The target is a transcriptional regulator from Actinomycetes.

Target sequence: MSITFQPSDLFEGELDKSLLGPPLADVIGKEIPTRMAIPFTSDDSRILSGVWEADPGLSRWEFLERGEAIHVLEGRMVVTEDGGEPVSVEAGTSAIFPIGWQGTWEIHERIRKFFVIFTR

Starting nanobody, numbered sequentially along the chain: QVQLQESGGGLVQPGGSLRLSCAASGFISSIILLRWYRQAPGEEREFVAFIKSKDDRTNYADSVKGRFTISRDNGKNTLYLQMNSLKPEDTAVYFCVAFLRWSDDSWGQGTQVTVSS

This is the structural model for those sequences.
């Protein structure tokens, strides 16, 4: 059976609220509120998918044992892999953070994204 | 960080029961779901069961459905695996594993379960 959801239509009462935090995401400076829903979890829990929102802010990310594919619905951020150049990510952009990706996310406008997290 | 410590393993006769426990400590609010995995000598790790932290929804590997029950006690930050009708094939080291909101998984050190043949 397929599982469907509308990431653009998910709202306050359906999202799990939390602060972005270590160790995967180390916030630099001001706290970053997040909101997330995970309507899909694979049978062995190696794949999760859903919607995620985060307020503006700067954070460091270390995807050592998991990766993430995203499609941004709203907002704008700049992602910079360690040793690499900044990449603009905005509404309409898809991005893939392979297992092993490390770098920073600088959210300039509130991000809402569809995501798929996959683990080794 | 999240730390996990398993207990309750041991030696049991076929058809017997054991209950494994896993104590979670540290930044436990980051846990999205908790799992049991097992690994027999010379084998790859095998998924056993998970429970989601938000709604307690569960799933099981086919090999253990109807025999094992995953549960937890939010007040004690403890994950359980009730294992009934144990078989020699269930012999393995059992690991408690946390899938975290903003980190790679956290793994316990494992607890040995041996079902005598």
């Amino acid at each position: 059976m397929s599982i469907t959801f509308q990431p653009s239509d998910l709202f306050e009462g359906e999202l799990d609220k939390s602060l972005l935090g270590p160790p995967l995401a180390d916030v630099i400076g001001k706290e970053i509120p997040t909101r997330m829903a995970i309507p899909f979890t694979s049978d062995d829990s190696r794949i999760l998918s859903g919607v995620w929102e985060a307020d503006p802010g700067l954070s460091r990310w270390e995807f050592l044992e998991r990766g993430e594919a995203i499609h941004v619905l709203e907002g704008r951020m700049v992602v910079t892999e360690d040793g690499g150049e900044p990449v603009s990510v905005e509404a309409g952009t898809s991005a893939i953070f392979p297992i092993g990706w490390q770098g920073t996310w600088e959210i300039h406008e509130r991000i809402r994204k569809f995501f798929v997290i996959f683990t080794r | 960080q999240v730390q996990l410590q398993e207990s309750g393993g041991g030696l049991v006769q076929p058809g017997g029961s054991l209950r494994l426990s896993c104590a979670a400590s540290g930044f436990i609010s980051s846990i999205i779901l908790l799992r049991w995995y097992r690994q027999a000598p010379g084998e790859e790790r095998e998924f056993v069961a998970f429970i989601k932290s938000k709604d307690d929804r569960t799933n099981y590997a086919d090999s253990v459905k109807g025999r094992f029950t995953i549960s937890r006690d939010n007040g004690k930050n403890t994950l359980y695996l009730q294992m009934n009708s144990l078989k020699p094939e269930d012999t393995a080291v059992y690991f408690c594993v946390a899938f975290l909101r903003w980190s790679d998984d956290s793994w316990g050190q494992g607890t040995q379960v041996t079902v005598s043949s």

All structures and effects described here are predictions from a structural model, plausible but unconfirmed by experiment.

Trial 1 makes the substitution S103L in the binder's CDR3, and computed binding goes down. S103 rests against target P23 and hydrogen-bonds through its backbone to target R66. The leucine variant cannot be placed reliably on the target, so there are no new contacts to explain the loss. The starting design remains the current lead.

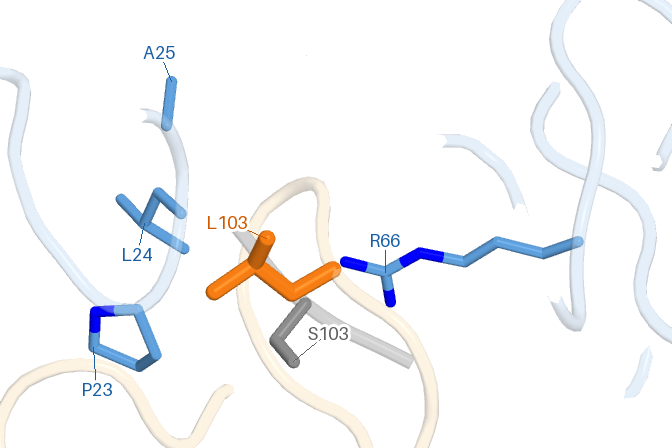
S103L beside target P23, L24, A25 and R66, with the old side chain in gray, the new one in orange and target residues in blue. These views use one predicted model apiece and draw its polar contacts as dashes; the text goes by what most predictions agree on, which may be fewer bonds.

With R101F+W102N in CDR3, trial 2 sends computed binding up. Binder R101 forms a salt bridge with target D16, whereas F101 settles among target M36, W52, W61, F115 and I117, a hydrophobic group suited to an aromatic ring. The smaller N102 still touches target L20, L24 and W61 but lacks the tryptophan's backbone hydrogen bonds to L24 and A25. Burying the phenylalanine may outweigh these losses, although the two effects cannot be separated. Both substitutions are carried forward.

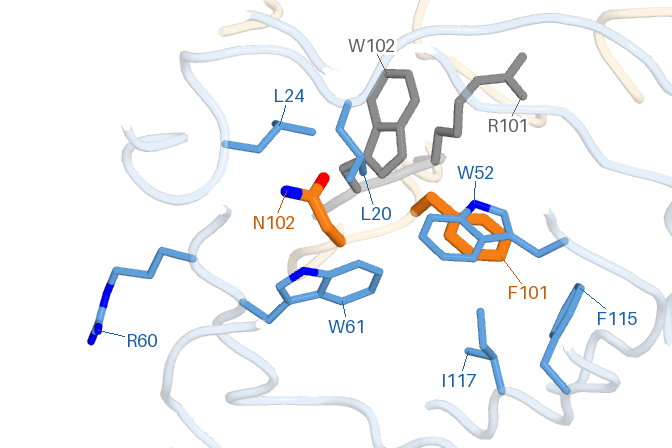
R101F+W102N among target L20, L24, W52, R60, W61, F115 and I117.

Trial 3 tests S30N+S103L, and computed binding goes down sharply. In the current lead, S30 of CDR1 only grazes target S18 and L19, while the binder's S103 backbone bonds to target R66. The variant has no dependable placement, leaving the cause unresolved, and neither substitution is kept.

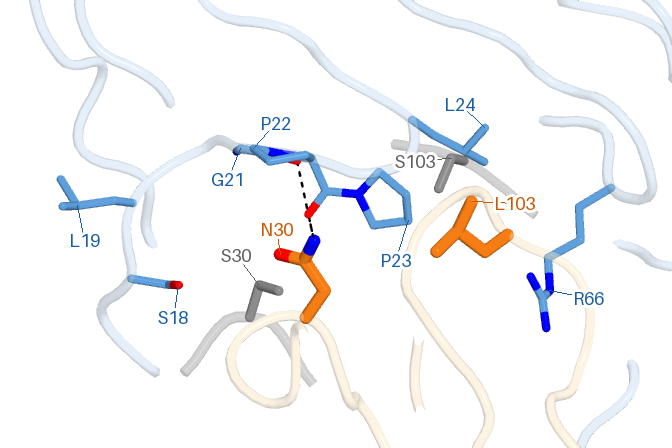
S30N+S103L with target S18, L19, G21 to L24 and R66.

K52F in CDR2, in trial 4, drives computed binding up by a large margin. The lysine hydrogen-bonds to target T41 and the backbone of I38, and the phenylalanine lies against those same residues. Binder R57 now bonds to the target I38 backbone, and binder S30 gains a bond to the target L19 backbone. The ring probably supplies useful nonpolar contact while the arginine takes over part of the lysine's polar role. K52F joins the current lead.

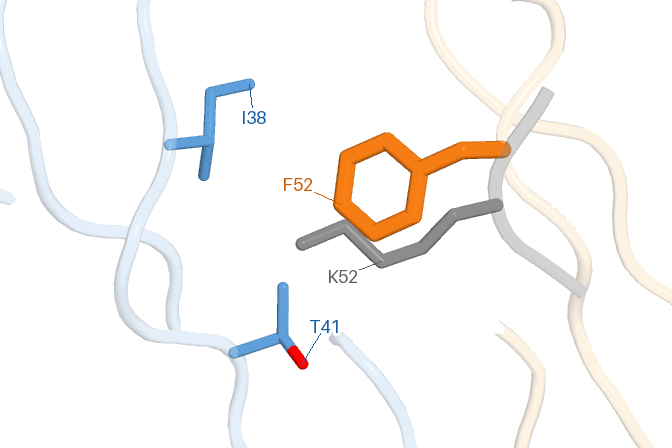
K52F next to target I38 and T41.

In trial 5, S30N alone brings computed binding down. The binder's serine hydrogen-bonds to the backbone of target L19 and G21, but asparagine merely skims the stretch from S18 to G21. A short hydroxyl side chain seems to fit this backbone better than a longer amide. S30 stays.

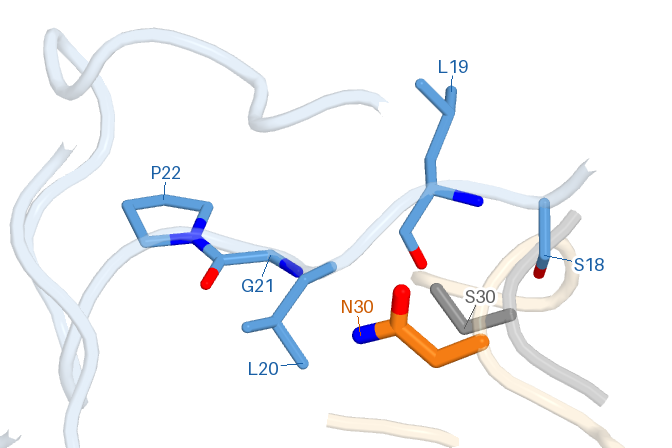
S30N alongside target S18 to P22.

Trial 6 applies S103L to the current lead, and computed binding goes up. Leucine preserves the backbone bond to target R66 and adds contact with target E62. Elsewhere, binder L33 meets target L48 and binder F50 meets target T41, while contacts from binder F47 to target D43 and from binder D104 to target E65 diminish. Given trials 1 and 3, the benefit apparently depends on the surrounding sequence, perhaps because the accumulated substitutions position CDR3 to accept a larger side chain. The current lead becomes K52F+R101F+W102N+S103L.

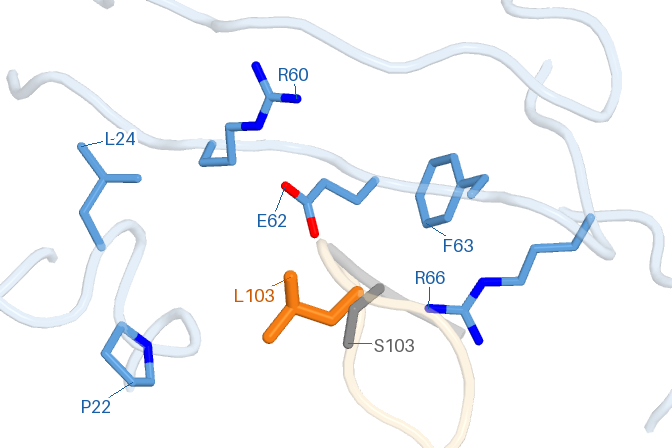
S103L with target P22, L24, R60, E62, F63 and R66.

Trial 7 combines CDR2 and CDR3 substitutions in K54N+L100P, and computed binding goes down. N54 still touches target D16 but loses the lysine's bond to the target K17 backbone. P100 contacts target P23, L24 and R66 without the leucine's backbone bond to R66. The binder shifts, and its F101 loses contact with target M36. Proline may constrain the loop unfavorably, but this trial alone cannot assign the loss. The pair is dropped.

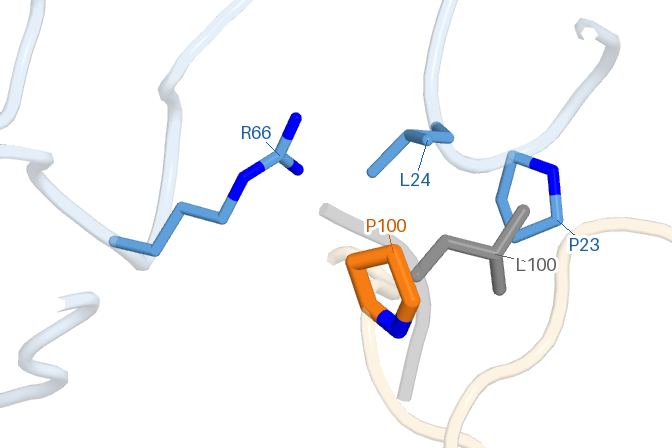
L100P near target P23, L24 and R66, with the old binder superimposed on the new pose.

S30N returns in trial 8, now alongside L103, and takes computed binding down. Here the serine bonds to the backbone of target L19, L20 and G21, which asparagine only brushes. Binder S29 also loses contact with target L19, and binder N102 with target G21, suggesting that the serine helps hold both CDR1 and CDR3 against this segment. The current lead is unchanged.

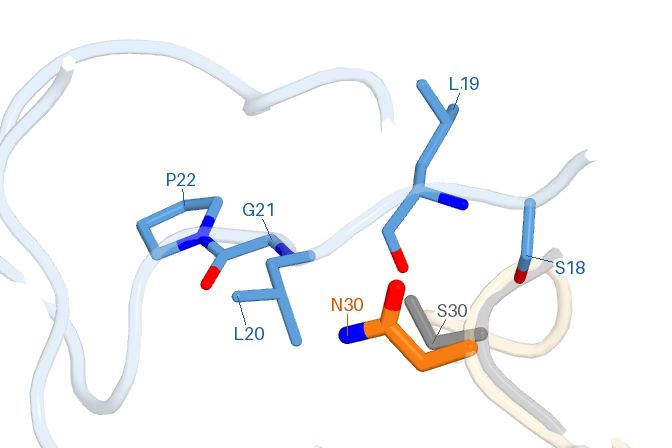
S30N facing target S18, L19, L20, G21 and P22.

For I28T in CDR1, in trial 9, computed binding goes down steeply. I28 has no persistent contact with the target, and the model finds no convincing arrangement for the variant. The contacts do not explain this result, though the isoleucine might support the shape of its own loop. It is retained.

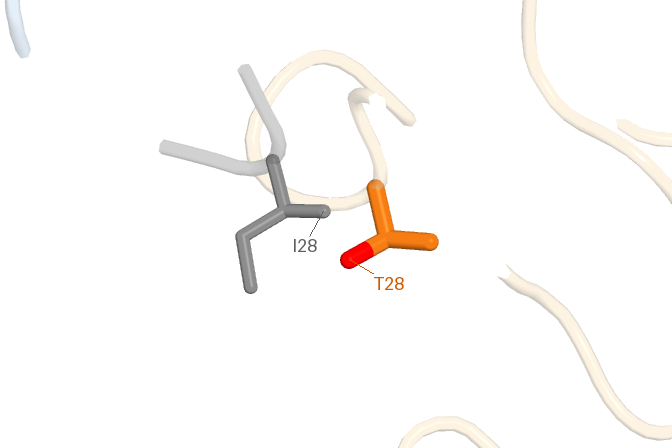
I28T, with no target residue near enough to be drawn.

Trial 10 isolates K54N, and computed binding is essentially unchanged. The lysine's contact with target D16 and its bond to the K17 backbone give way to faint contacts with both. These interactions appear dispensable, which points to L100P as the likelier cause of the loss in trial 7. The current lead keeps K54.

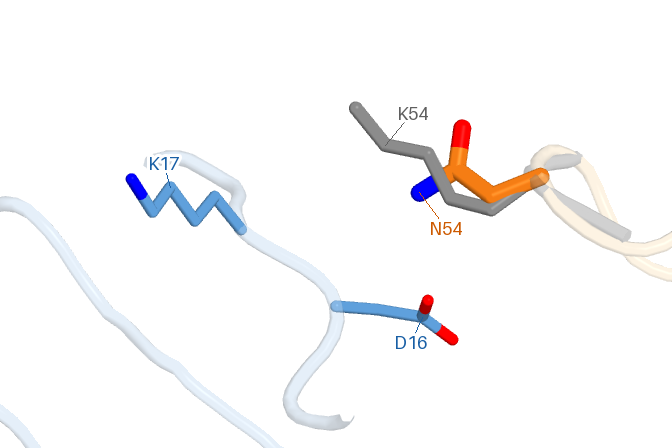
K54N beside target D16 and K17.

Under S30N+D55S, in trial 11, computed binding goes far down. Binder N30 touches target P22 and P23 in place of the serine's hydrogen bonds. In CDR2, S55 removes a negative charge close to target D16 but makes no lasting contact. Hydrogen bonds from binder F101 to target R66 and from binder N102 to target G21 also disappear. Any relief of charge repulsion evidently fails to compensate, and D55S may itself contribute to the loss. Neither substitution is adopted.

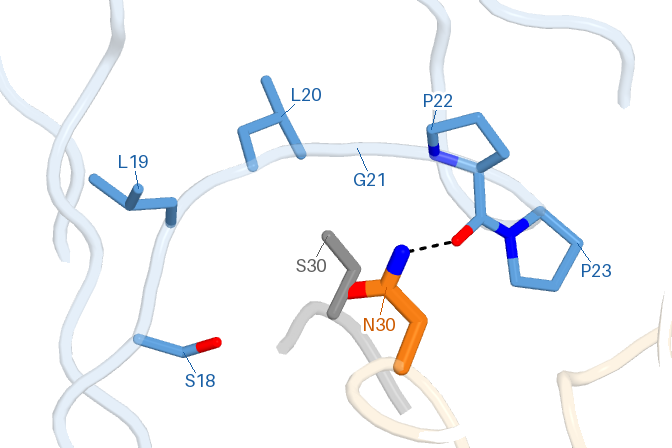
S30N against target S18 to P23.

Trial 12 makes D55T on its own, and computed binding goes down markedly. Removing the like charge near target D16 might be expected to help, yet the variant cannot be positioned with confidence. The contacts offer no explanation. Aspartate may stabilize the CDR2 turn, which would also fit the result with D55S, and it stays.

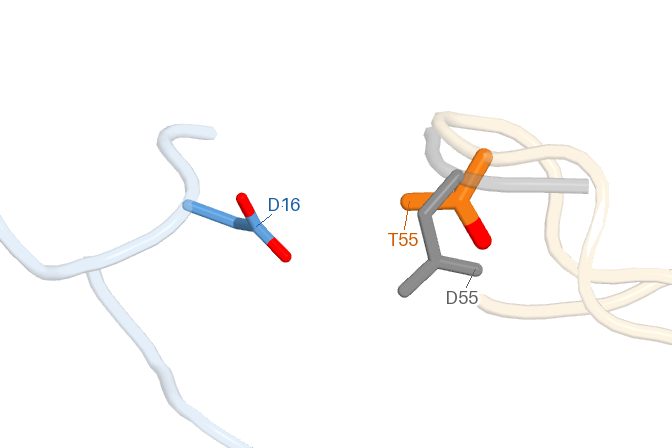
D55T near target D16, with the variant superimposed on the earlier design's pose.

The CDR1 pair S29T+R35G, in trial 13, pushes computed binding a long way down. Binder S29 touches target L19 and bonds through its backbone to target S18, while binder R35 bonds to both the side chain and backbone of target S45. Glycine cannot replace the arginine's side-chain bonds, and threonine adds a branch near target L19. Either could matter, as no reliable complex emerges, and both are discarded.

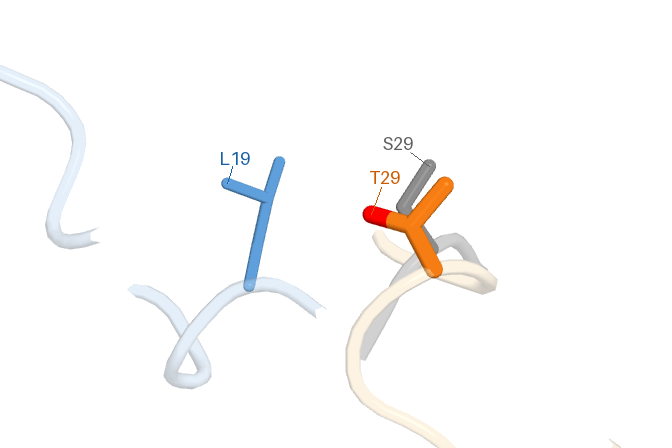
S29T by target L19, with the variant overlaid on the earlier design's pose.

With S29F in trial 14, computed binding goes down heavily. The variant's placement is uncertain, so the fate of the serine's contacts with target S18 and L19 is unknown. Limited room beside this strand would be consistent with both the threonine and phenylalanine results. S29 is kept.

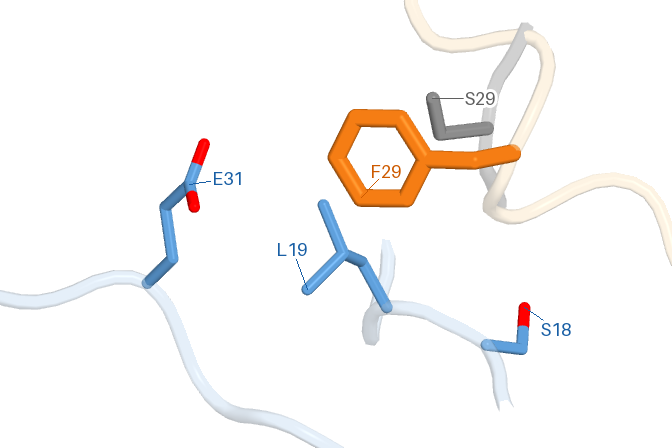
S29F with target S18, L19 and E31, the variant being overlaid on the earlier design's pose.

Trial 15 introduces F101Q in CDR3, sending computed binding sharply down. The phenylalanine nestles against target M36, I38, W52, F115 and I117, and its backbone bonds to target R66. Glutamine touches only target L24 and M36, with the binder docked differently. A polar amide probably cannot fill this hydrophobic site as the ring does, and F101 remains.

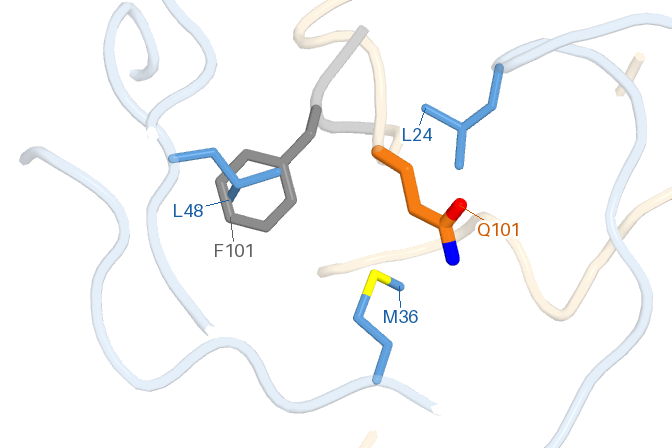
F101Q near target L24, M36 and L48, with the old binder superimposed on the new pose.

In trial 16, N59D+F99M brings computed binding down substantially. N59 in CDR2 bonds to the backbone of target D43, and F99 in CDR3 lies against target L48, R66 and I117. Aspartate may be repelled by target D43 and D44, and methionine may cover less than the flat ring. Without a trustworthy model of the complex or either single variant, these causes cannot be distinguished. The pair is set aside.

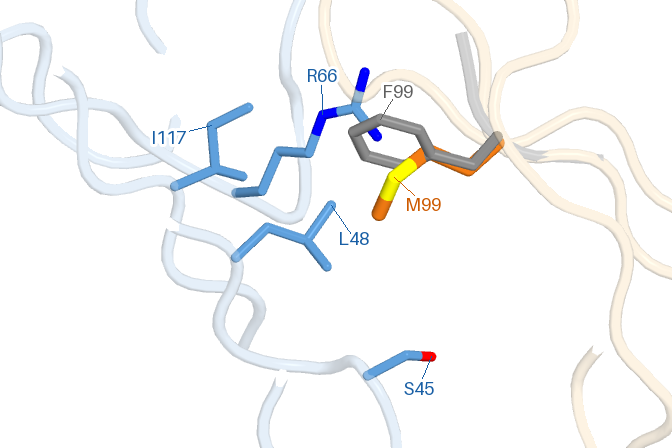
F99M among target S45, L48, R66 and I117, with the variant placed on the earlier design's pose.

Trial 17 tests D105E in CDR3, and computed binding goes down greatly. D105 forms a salt bridge with target R66. Glutamate keeps the charge, but the variant adopts no well-defined position, suggesting that side-chain length matters as well. D105 is retained.

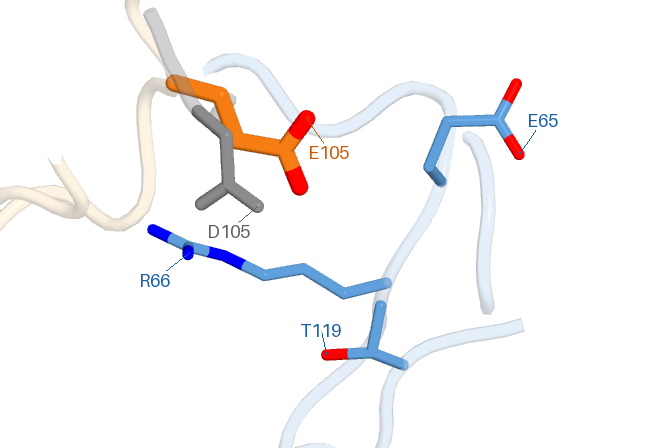
D105E beside target E65, R66 and T119, with the variant placed on the earlier design's pose.

The best design overall is K52F+R101F+W102N+S103L, from trial 6. Its computed binding is far above that of the starting nanobody, and its interface is predicted with moderate confidence.

Final sequence: QVQLQESGGGLVQPGGSLRLSCAASGFISSIILLRWYRQAPGEEREFVAFIFSKDDRTNYADSVKGRFTISRDNGKNTLYLQMNSLKPEDTAVYFCVAFLFNLDDSWGQGTQVTVSS

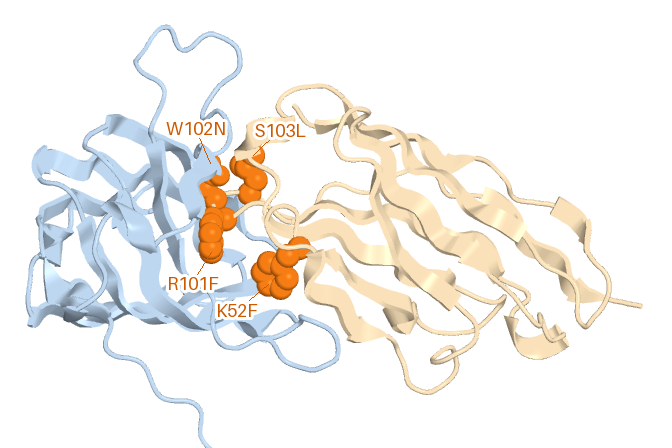
The whole final complex, with the target in pale blue, the binder in pale orange and side chains that differ from the start as orange spheres.

Against this target, the predictions favor aromatic rings at two binder positions: F101 in the hydrophobic site around target M36, W52, F115 and I117, and F52 against target I38 and T41. They also favor small serines at binder positions 29 and 30, hydrogen-bonding along target S18 to G21. In CDR3, the backbone at 100, 101 and 103 and the short acidic side chain of D105 engage target R66, while N102 and D104 pair with the backbone of target E62. Leucine at 103 helps only in the background carrying the other retained substitutions. Binder R35, N59 and F99 appear worth preserving, though each is changed only as part of a pair, whereas position 54 tolerates asparagine. The predictions disfavor larger side chains at 29, 30 and 105, a polar residue at 101 and probably proline at 100. They also argue for keeping binder I28 and D55, whose value is not apparent from their target contacts.